The target is the mycobacterial lipoprotein LpqH.

Target sequence: MVCSTNEGRFSIAVGDMLTGVIVGLEPDASAVHSAGLGTVDGVVLSFTEGAPGNNATATKTGNSYKISGTATGVDNAGQQVSKTFEVDATCP

Starting minibinder: MDMKELKKQAKEALEEGKETLKLAKEKGVSPVLVTQLEIAIKEFQSAAKQVEKADEDEDDELYLQFFFYQNMLTTNMQLVYAAAAAKS

Folding the sequences together gives this model.
């Protein structure tokens, strides 16, 4: 798990390079800006703040973050799908 | 990866993102996917400008933030590719 802070930008990477989940958010968890969720149930999912049907919230307890919301994917038939997601992470 | 290679990678990725956006509009993929890709391109362009300004000094946080935005760009391009393929 990698947590990165650079000049007001904060991101969390969970897992290895092949299956990693990434989340960009405020370090105090006040807003979630974007997330790449990898593959969930065979569907690649992406959360993007400002895109229709995309929403996410986060809570922070100590160095632990719980992020959840609704993201967008495309199924094997090329149809847009909406799926909920949850990410739990603890920064070092 | 040195800064020269990263600057080259940023330029190539940005061009690929813009080409993918053109494809998305030509194929008529969902407006949500187009919006997500437009935002990903805009955010990656900002990260790429930071890389273009960087001197030759390595900066781990710069690399991590660049790769975050590149991953977001690539992910949304993949969604567009999948949706566009279904329209063929």
């Amino acid at each position: 798990m990698v947590c990165s802070t650079n000049e007001g930008r904060f991101s969390i990477a969970v897992g290895d390079m092949l299956t990693g989940v990434i989340v960009g958010l405020e370090p105090d968890a006040s807003a979630v800006h974007s997330a790449g969720l990898g593959t969930v149930d065979g569907v690649v999912l992406s959360f993007t703040e400002g895109a229709p049907g995309n929403n996410a919230t986060a809570t922070k307890t100590g160095n632990s973050y719980k992020i959840s919301g609704t993201a967008t994917g495309v199924d094997n038939a090329g149809q847009q799908v909406s799926k909920t997601f949850e990410v739990d992470a603890t920064c070092p | 990866m040195d800064m020269k290679e990263l600057k080259k990678q940023a330029k190539e990725a940005l061009e690929e993102g813009k080409e993918t956006l053109k494809l998305a509009k030509e194929k008529g993929v969902s407006p949500v996917l187009v919006t997500q890709l437009e935002i990903a391109i805009k955010e990656f362009q900002s990260a790429a400008k930071q890389v273009e300004k960087a001197d030759e000094d390595e900066d781990d946080e710069l690399y991590l933030q660049f790769f975050f935005y590149q991953n977001m760009l690539t992910t949304n391009m993949q969604l567009v590719y999948a949706a566009a393929a279904a329209k063929s």

Every verdict on binding rests on predicted structures, so both structures and outcomes are computed, not measured.

## L64I/F68W

The L64I/F68W mutant's predicted grip on the target loosened. On the binder's third helix, F68 had rested against target strand residues S11, I22, V23 and G24. Tryptophan kept I22 but traded the others for A13 and M17, while I64 lost leucine's packing on target V2 and S4. The starting sequence remained the working design.

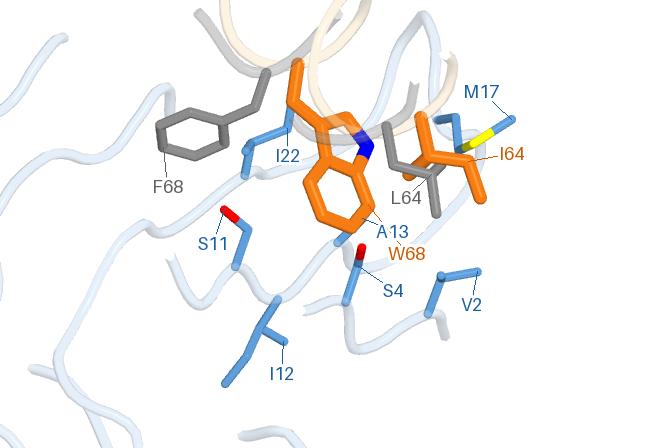
F68W and L64I, with old side chains in gray, new ones in orange, and target residues including S4, M17 and I22 in blue. Each close-up shows one of several predicted models, with close polar atoms joined by dashes; the description keeps to bonds found in a majority of the models.

## V32I/F68H/M72L

Following V32I/F68H/M72L, the target was predicted to be bound worse than by the working design. Binder H68 gained a hydrogen bond to target S34 but lost G24, and L72 lost methionine's contact with target I22. I32 kept valine's partners, which suggests the cost lay in thinner packing along helix 3.

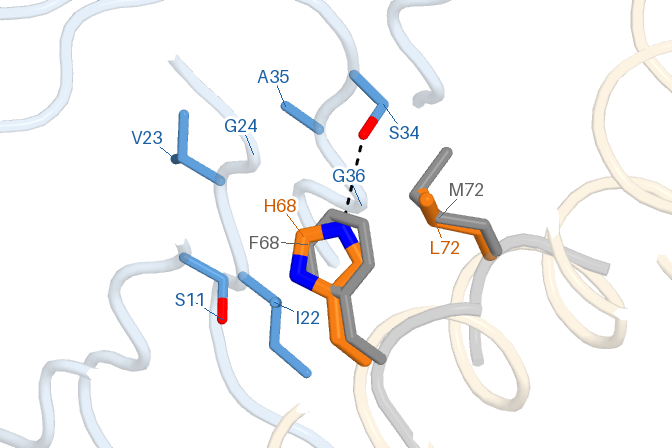
F68H and M72L beside target S11, I22, G24 and S34.

## V32A/I39L/L62M

Applied to the binder, V32A/I39L/L62M yielded looser predicted binding. On helix 2, the smaller A32 still touched target P52 but no longer reached Q80, while binder positions 39 and 62 kept their contacts. New polar links, including a salt bridge from binder E43 to target R9, apparently did not compensate.

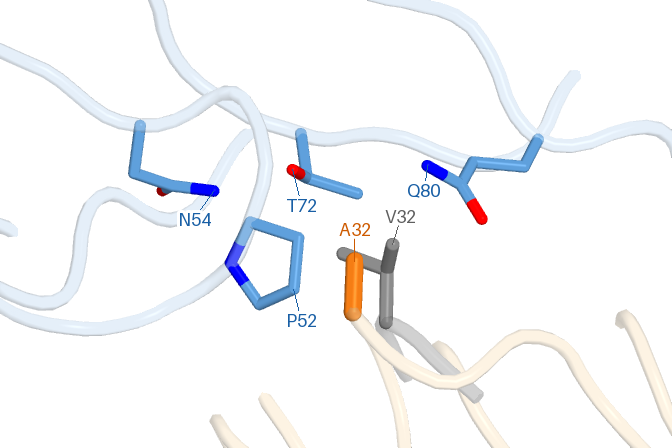
V32A near target P52 and Q80.

## Q50Y/Q65N

Introduced into the binder, Q50Y/Q65N left predicted affinity about the same. The shorter N65 gave up hydrogen bonds to target S4 and S11, while Y50 settled against target loop residue E7. Gains and losses may have cancelled, and neither mutation was kept.

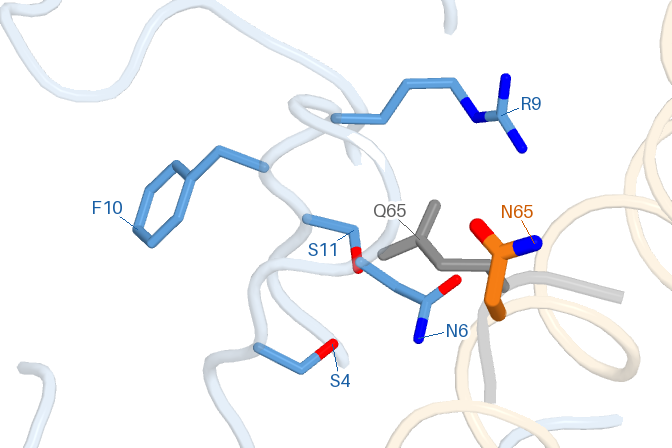
Q65N with target S4, N6, R9 and S11.

## T35I/Q36M/L79M

Introducing T35I/Q36M/L79M raised predicted binding. Binder Q36 had hydrogen-bonded to target N54 and T72; methionine packed against both, kept T48 and A51, and added S46. From helix 3, M79 also reached target S46 and T72, while I35 stayed on target A51 and P52. Flexible nonpolar side chains seem to suit this patch, though no single mutation can take the credit. This became the working design.

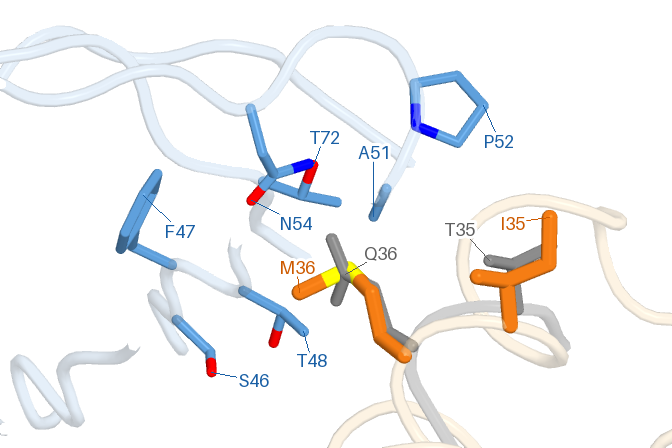
Q36M and T35I with target S46, T48, A51, P52, N54 and T72.

## M36H/F68H/T75S

With M36H/F68H/T75S, modelled binding deteriorated sharply against the working design. Both histidines found hydrogen bonds: H36 to target T48, N54 and T72, and H68 to target S11 and S34. However, position 36 lost its packing on target S46, and position 68 on target V23 and G24. S75 remained peripheral. Burying polar groups means stripping away their water, a cost these bonds may not have repaid.

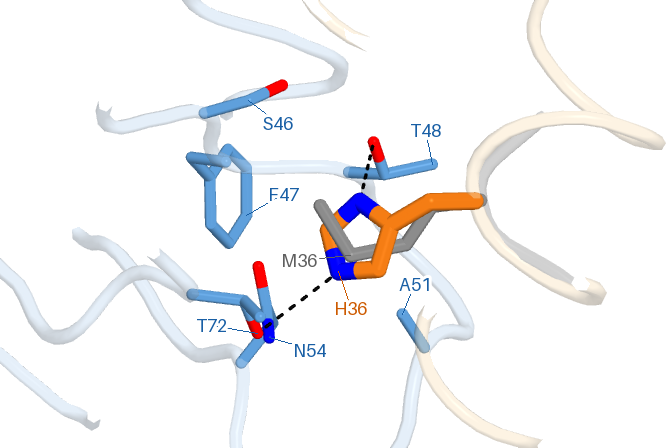
M36H among target T48, A51, N54 and T72.

## T75L/A82R

The T75L/A82R mutant's predicted grip tightened. Both helix 3 positions had only grazed the target. Now L75 lay over target G36 and G38, where the lack of side chains plausibly leaves room for leucine. R82 stretched along target V44, V74, D75 and N76, hydrogen-bonding to N76 and the backbone of G42 and V74. Both mutations joined the working design.

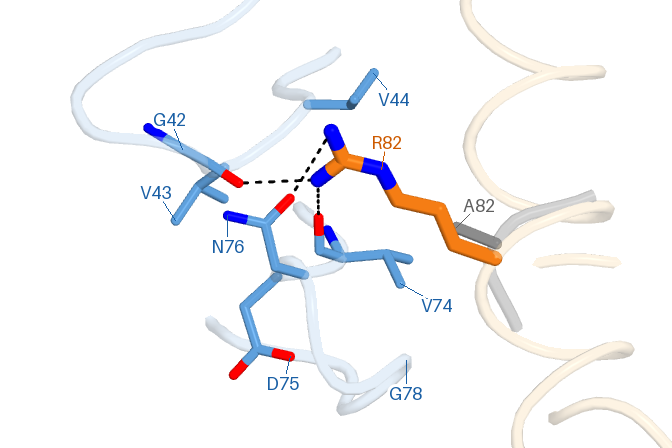
A82R with target G42, V44, V74, D75 and N76.

## L64R/A83L

After L64R/A83L, the target was expected to be bound far worse. R64 lost leucine's packing on target V2 and S4, and L83 pressed against target G78. The binder shifted as a whole, breaking the hydrogen bond from its S30 to target Q80 and pulling its L33 off target V74. Either larger side chain could have prompted the move.

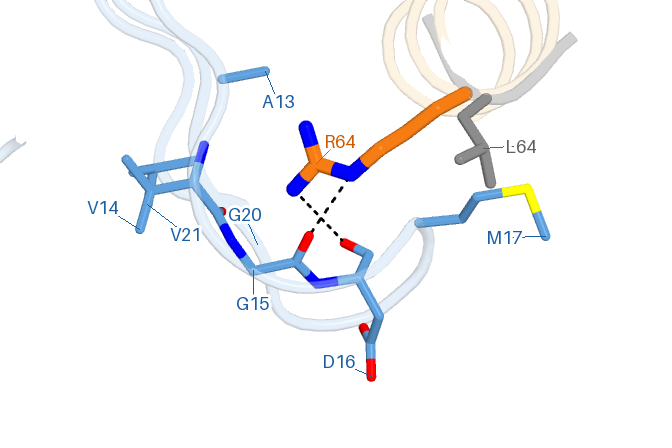
L64R near target A13, G15, D16 and M17, with the old binder laid onto the new pose.

## L64I/M72Q/Q78F

L64I/M72Q/Q78F yielded a binder predicted to hold more loosely. Binder M72 had covered target I22, S34, A35 and G36; glutamine exchanged that packing for hydrogen bonds to target S46 and the G36 backbone. Since I64 kept its contacts and F78 gained packing on target V44, the lost methionine is the likeliest explanation.

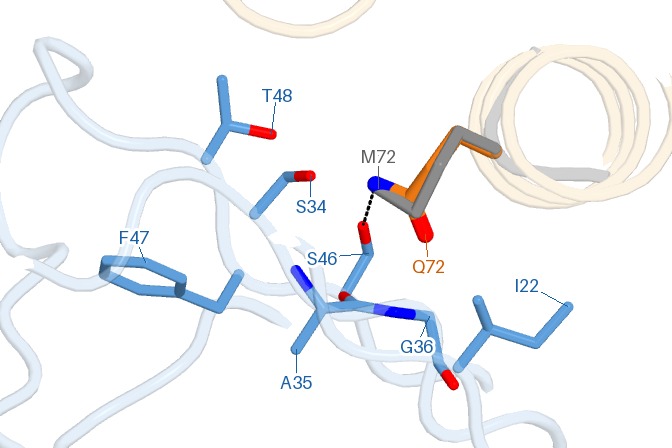
M72Q beside target I22, G36 and S46.

## L33I/E61Q

Placed in the binder, L33I/E61Q roughly conserved the computed affinity. I33 stayed on target V74 and added Q80, while Q61 kept glutamate's hydrogen bond to the target T5 backbone and added one to S4. The extra contacts brought no clear benefit, and the working design stood.

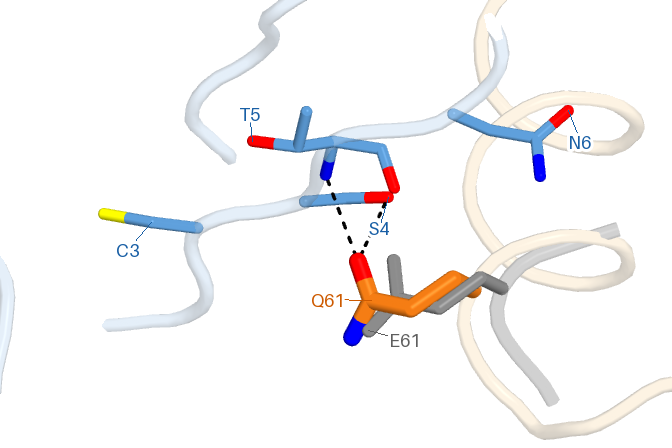
E61Q with target S4, T5 and N6.

## L64A/N71R

Introducing L64A/N71R increased predicted binding. Binder N71 had hardly reached the target, but arginine hydrogen-bonded to the backbone of target loop residues L18, T19 and G20 and leaned on I22. Its length and multiple donors suit exposed backbone carbonyls, and that gain probably outweighed the packing A64 gave up on target V2 and S4. Both mutations were carried forward.

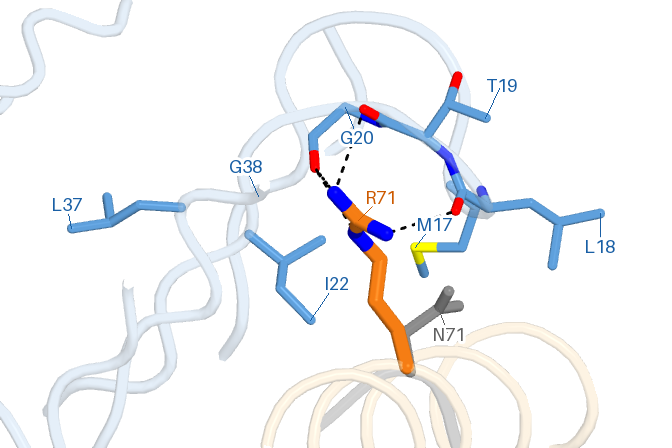
N71R with target L18, T19, G20 and I22.

## L62Y/M72F/N76K

With L62Y/M72F/N76K, predicted binding fell far below that of the working design. Y62 hydrogen-bonded to target E7, F72 kept methionine's partners, and binder K76 bonded to target T48 as well as S46. Elsewhere, binder M36, F68 and R71 each lost some packing. Crowding or a buried lysine charge is possible, but the contacts do not explain so large a drop.

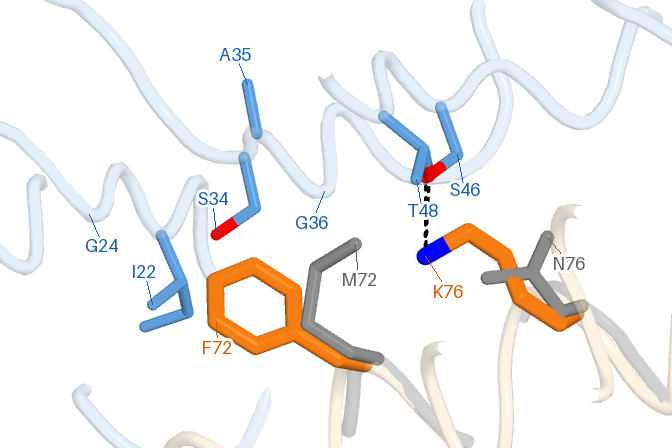
M72F and N76K facing target I22, S34, S46 and T48.

## I35A/A83K

The modelled grip of the I35A/A83K mutant loosened. Binder I35 had sat against target loop residues A51 and P52, whereas alanine made no lasting contact. K83, like the alanine before it, only skimmed the target, so the lost packing at position 35 is the more apparent cause.

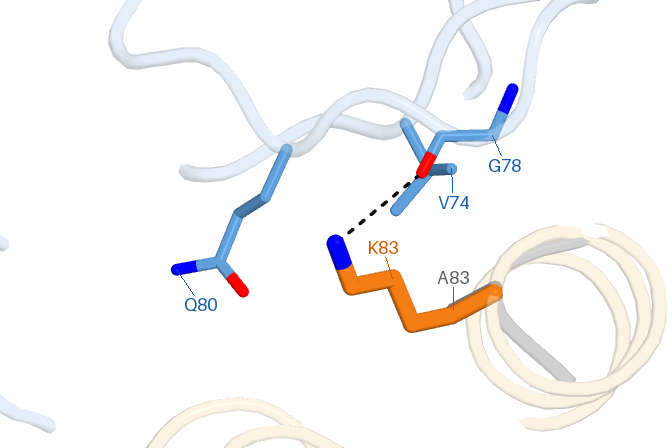
A83K near target V74, G78 and Q80.

## L33W/M36T/M79E

Following L33W/M36T/M79E, the target was predicted to be bound far worse. The mutant could not be placed reliably, so its contacts are unknown. The original side chains had together covered the target surface around V44, T72 and V74. A bulky ring, a shorter side chain and a negative charge may have spoiled that largely nonpolar fit.

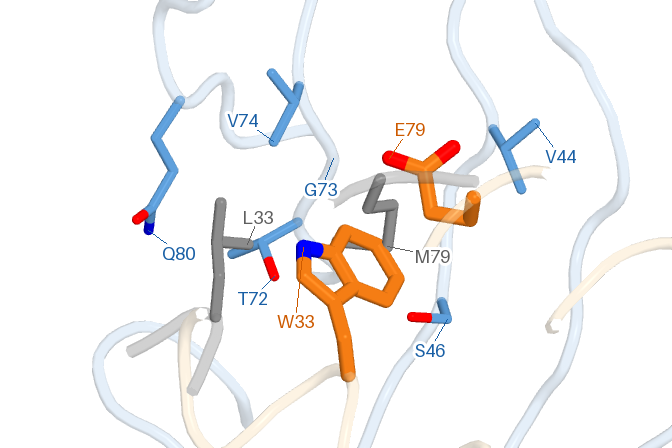
M79E and L33W with target V44, T72 and V74.

## L33S/M36T/E61Y

Applied to the working design, L33S/M36T/E61Y yielded weaker predicted binding. S33 only brushed target V74, and T36 kept just a trace of methionine's broad contact, at target T48 and A51. Y61 engaged target N6, but that apparently could not offset the shortened side chains on helix 2.

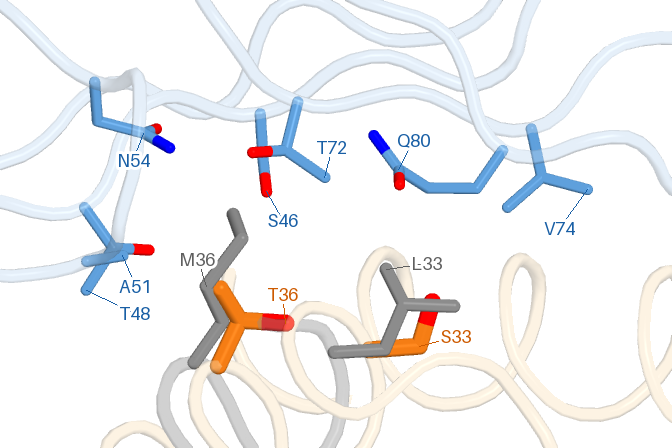
M36T and L33S near target T48, A51, T72 and V74.

## E61K/F68D

Introduced into the binder, E61K/F68D compromised predicted affinity. K61 swapped packing on target T5 for a backbone hydrogen bond to N6. D68 hydrogen-bonded to target S11 and still touched I22, but lost V23 and G24. A small, charged carboxylate is probably a poor substitute for a phenyl ring on this patch.

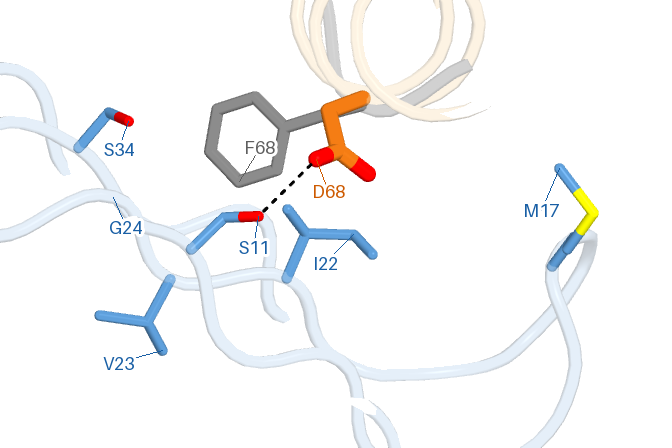
F68D with target S11, I22, V23 and G24.

## V32T/E43D

Introducing V32T/E43D left predicted binding essentially intact. Threonine, similar in shape to valine, preserved the contact with target P52, and D43 only grazed target R9. Neither mutation was kept.

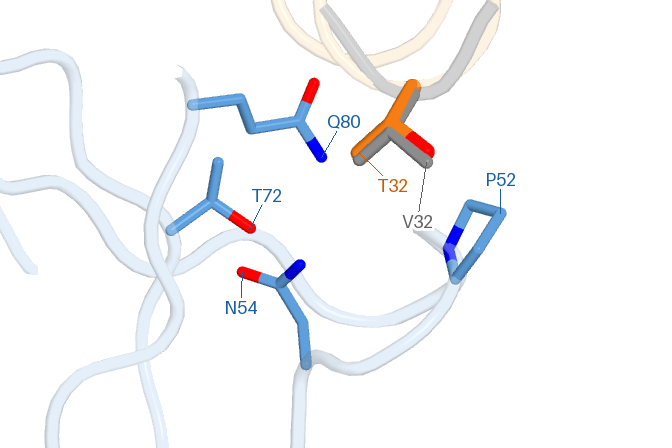
V32T beside target P52 and Q80.

## What the target wants

The best design was the one that emerged from L64A/N71R, carrying T35I/Q36M/L64A/N71R/T75L/L79M/A82R in all. It was predicted to bind far better than the start, with a confidently modelled interface.

Final sequence: MDMKELKKQAKEALEEGKETLKLAKEKGVSPVLVIMLEIAIKEFQSAAKQVEKADEDEDDELYAQFFFYQRMLTLNMQMVYRAAAAKS

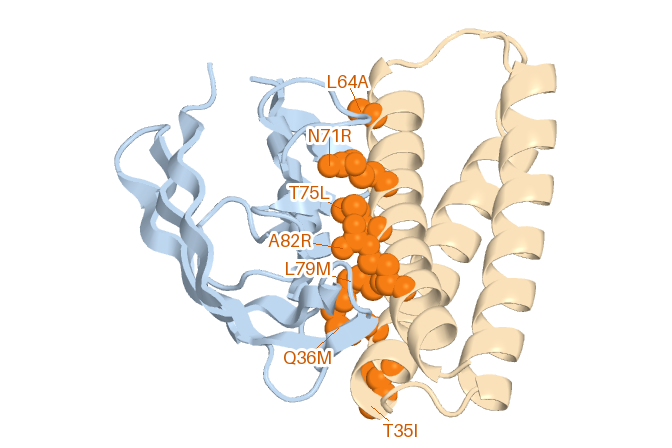
The final complex, with the target in pale blue, the binder in pale orange, and side chains that differ from the start as orange spheres.

The predictions favor a nonpolar core laid across the target's strands, although mutations always came in groups, so individual roles are inferred. Binder F68 and M72 cover the area around target I22, binder L75 lies over target G36 and G38, and binder M36 and M79 meet at target T72. Beside them, binder I35 supplies enough bulk to reach target A51 and P52, and leucine or isoleucine at binder position 33 covers target V74.

At the edges, the predictions favor long hydrogen-bond donors, with binder R71 and R82 both reaching the target's backbone. Binder positions 61 and 65 appear more forgiving, and position 32 accepts threonine as well as valine.

They argue against trading core packing for polar contacts at binder positions 36, 68 and 72, even when new hydrogen bonds form, and against shortening positions 33, 35 or 36. Extra bulk is no safe bet either: mutants carrying F68W, M72F or a larger residue at position 83 were all predicted to bind worse.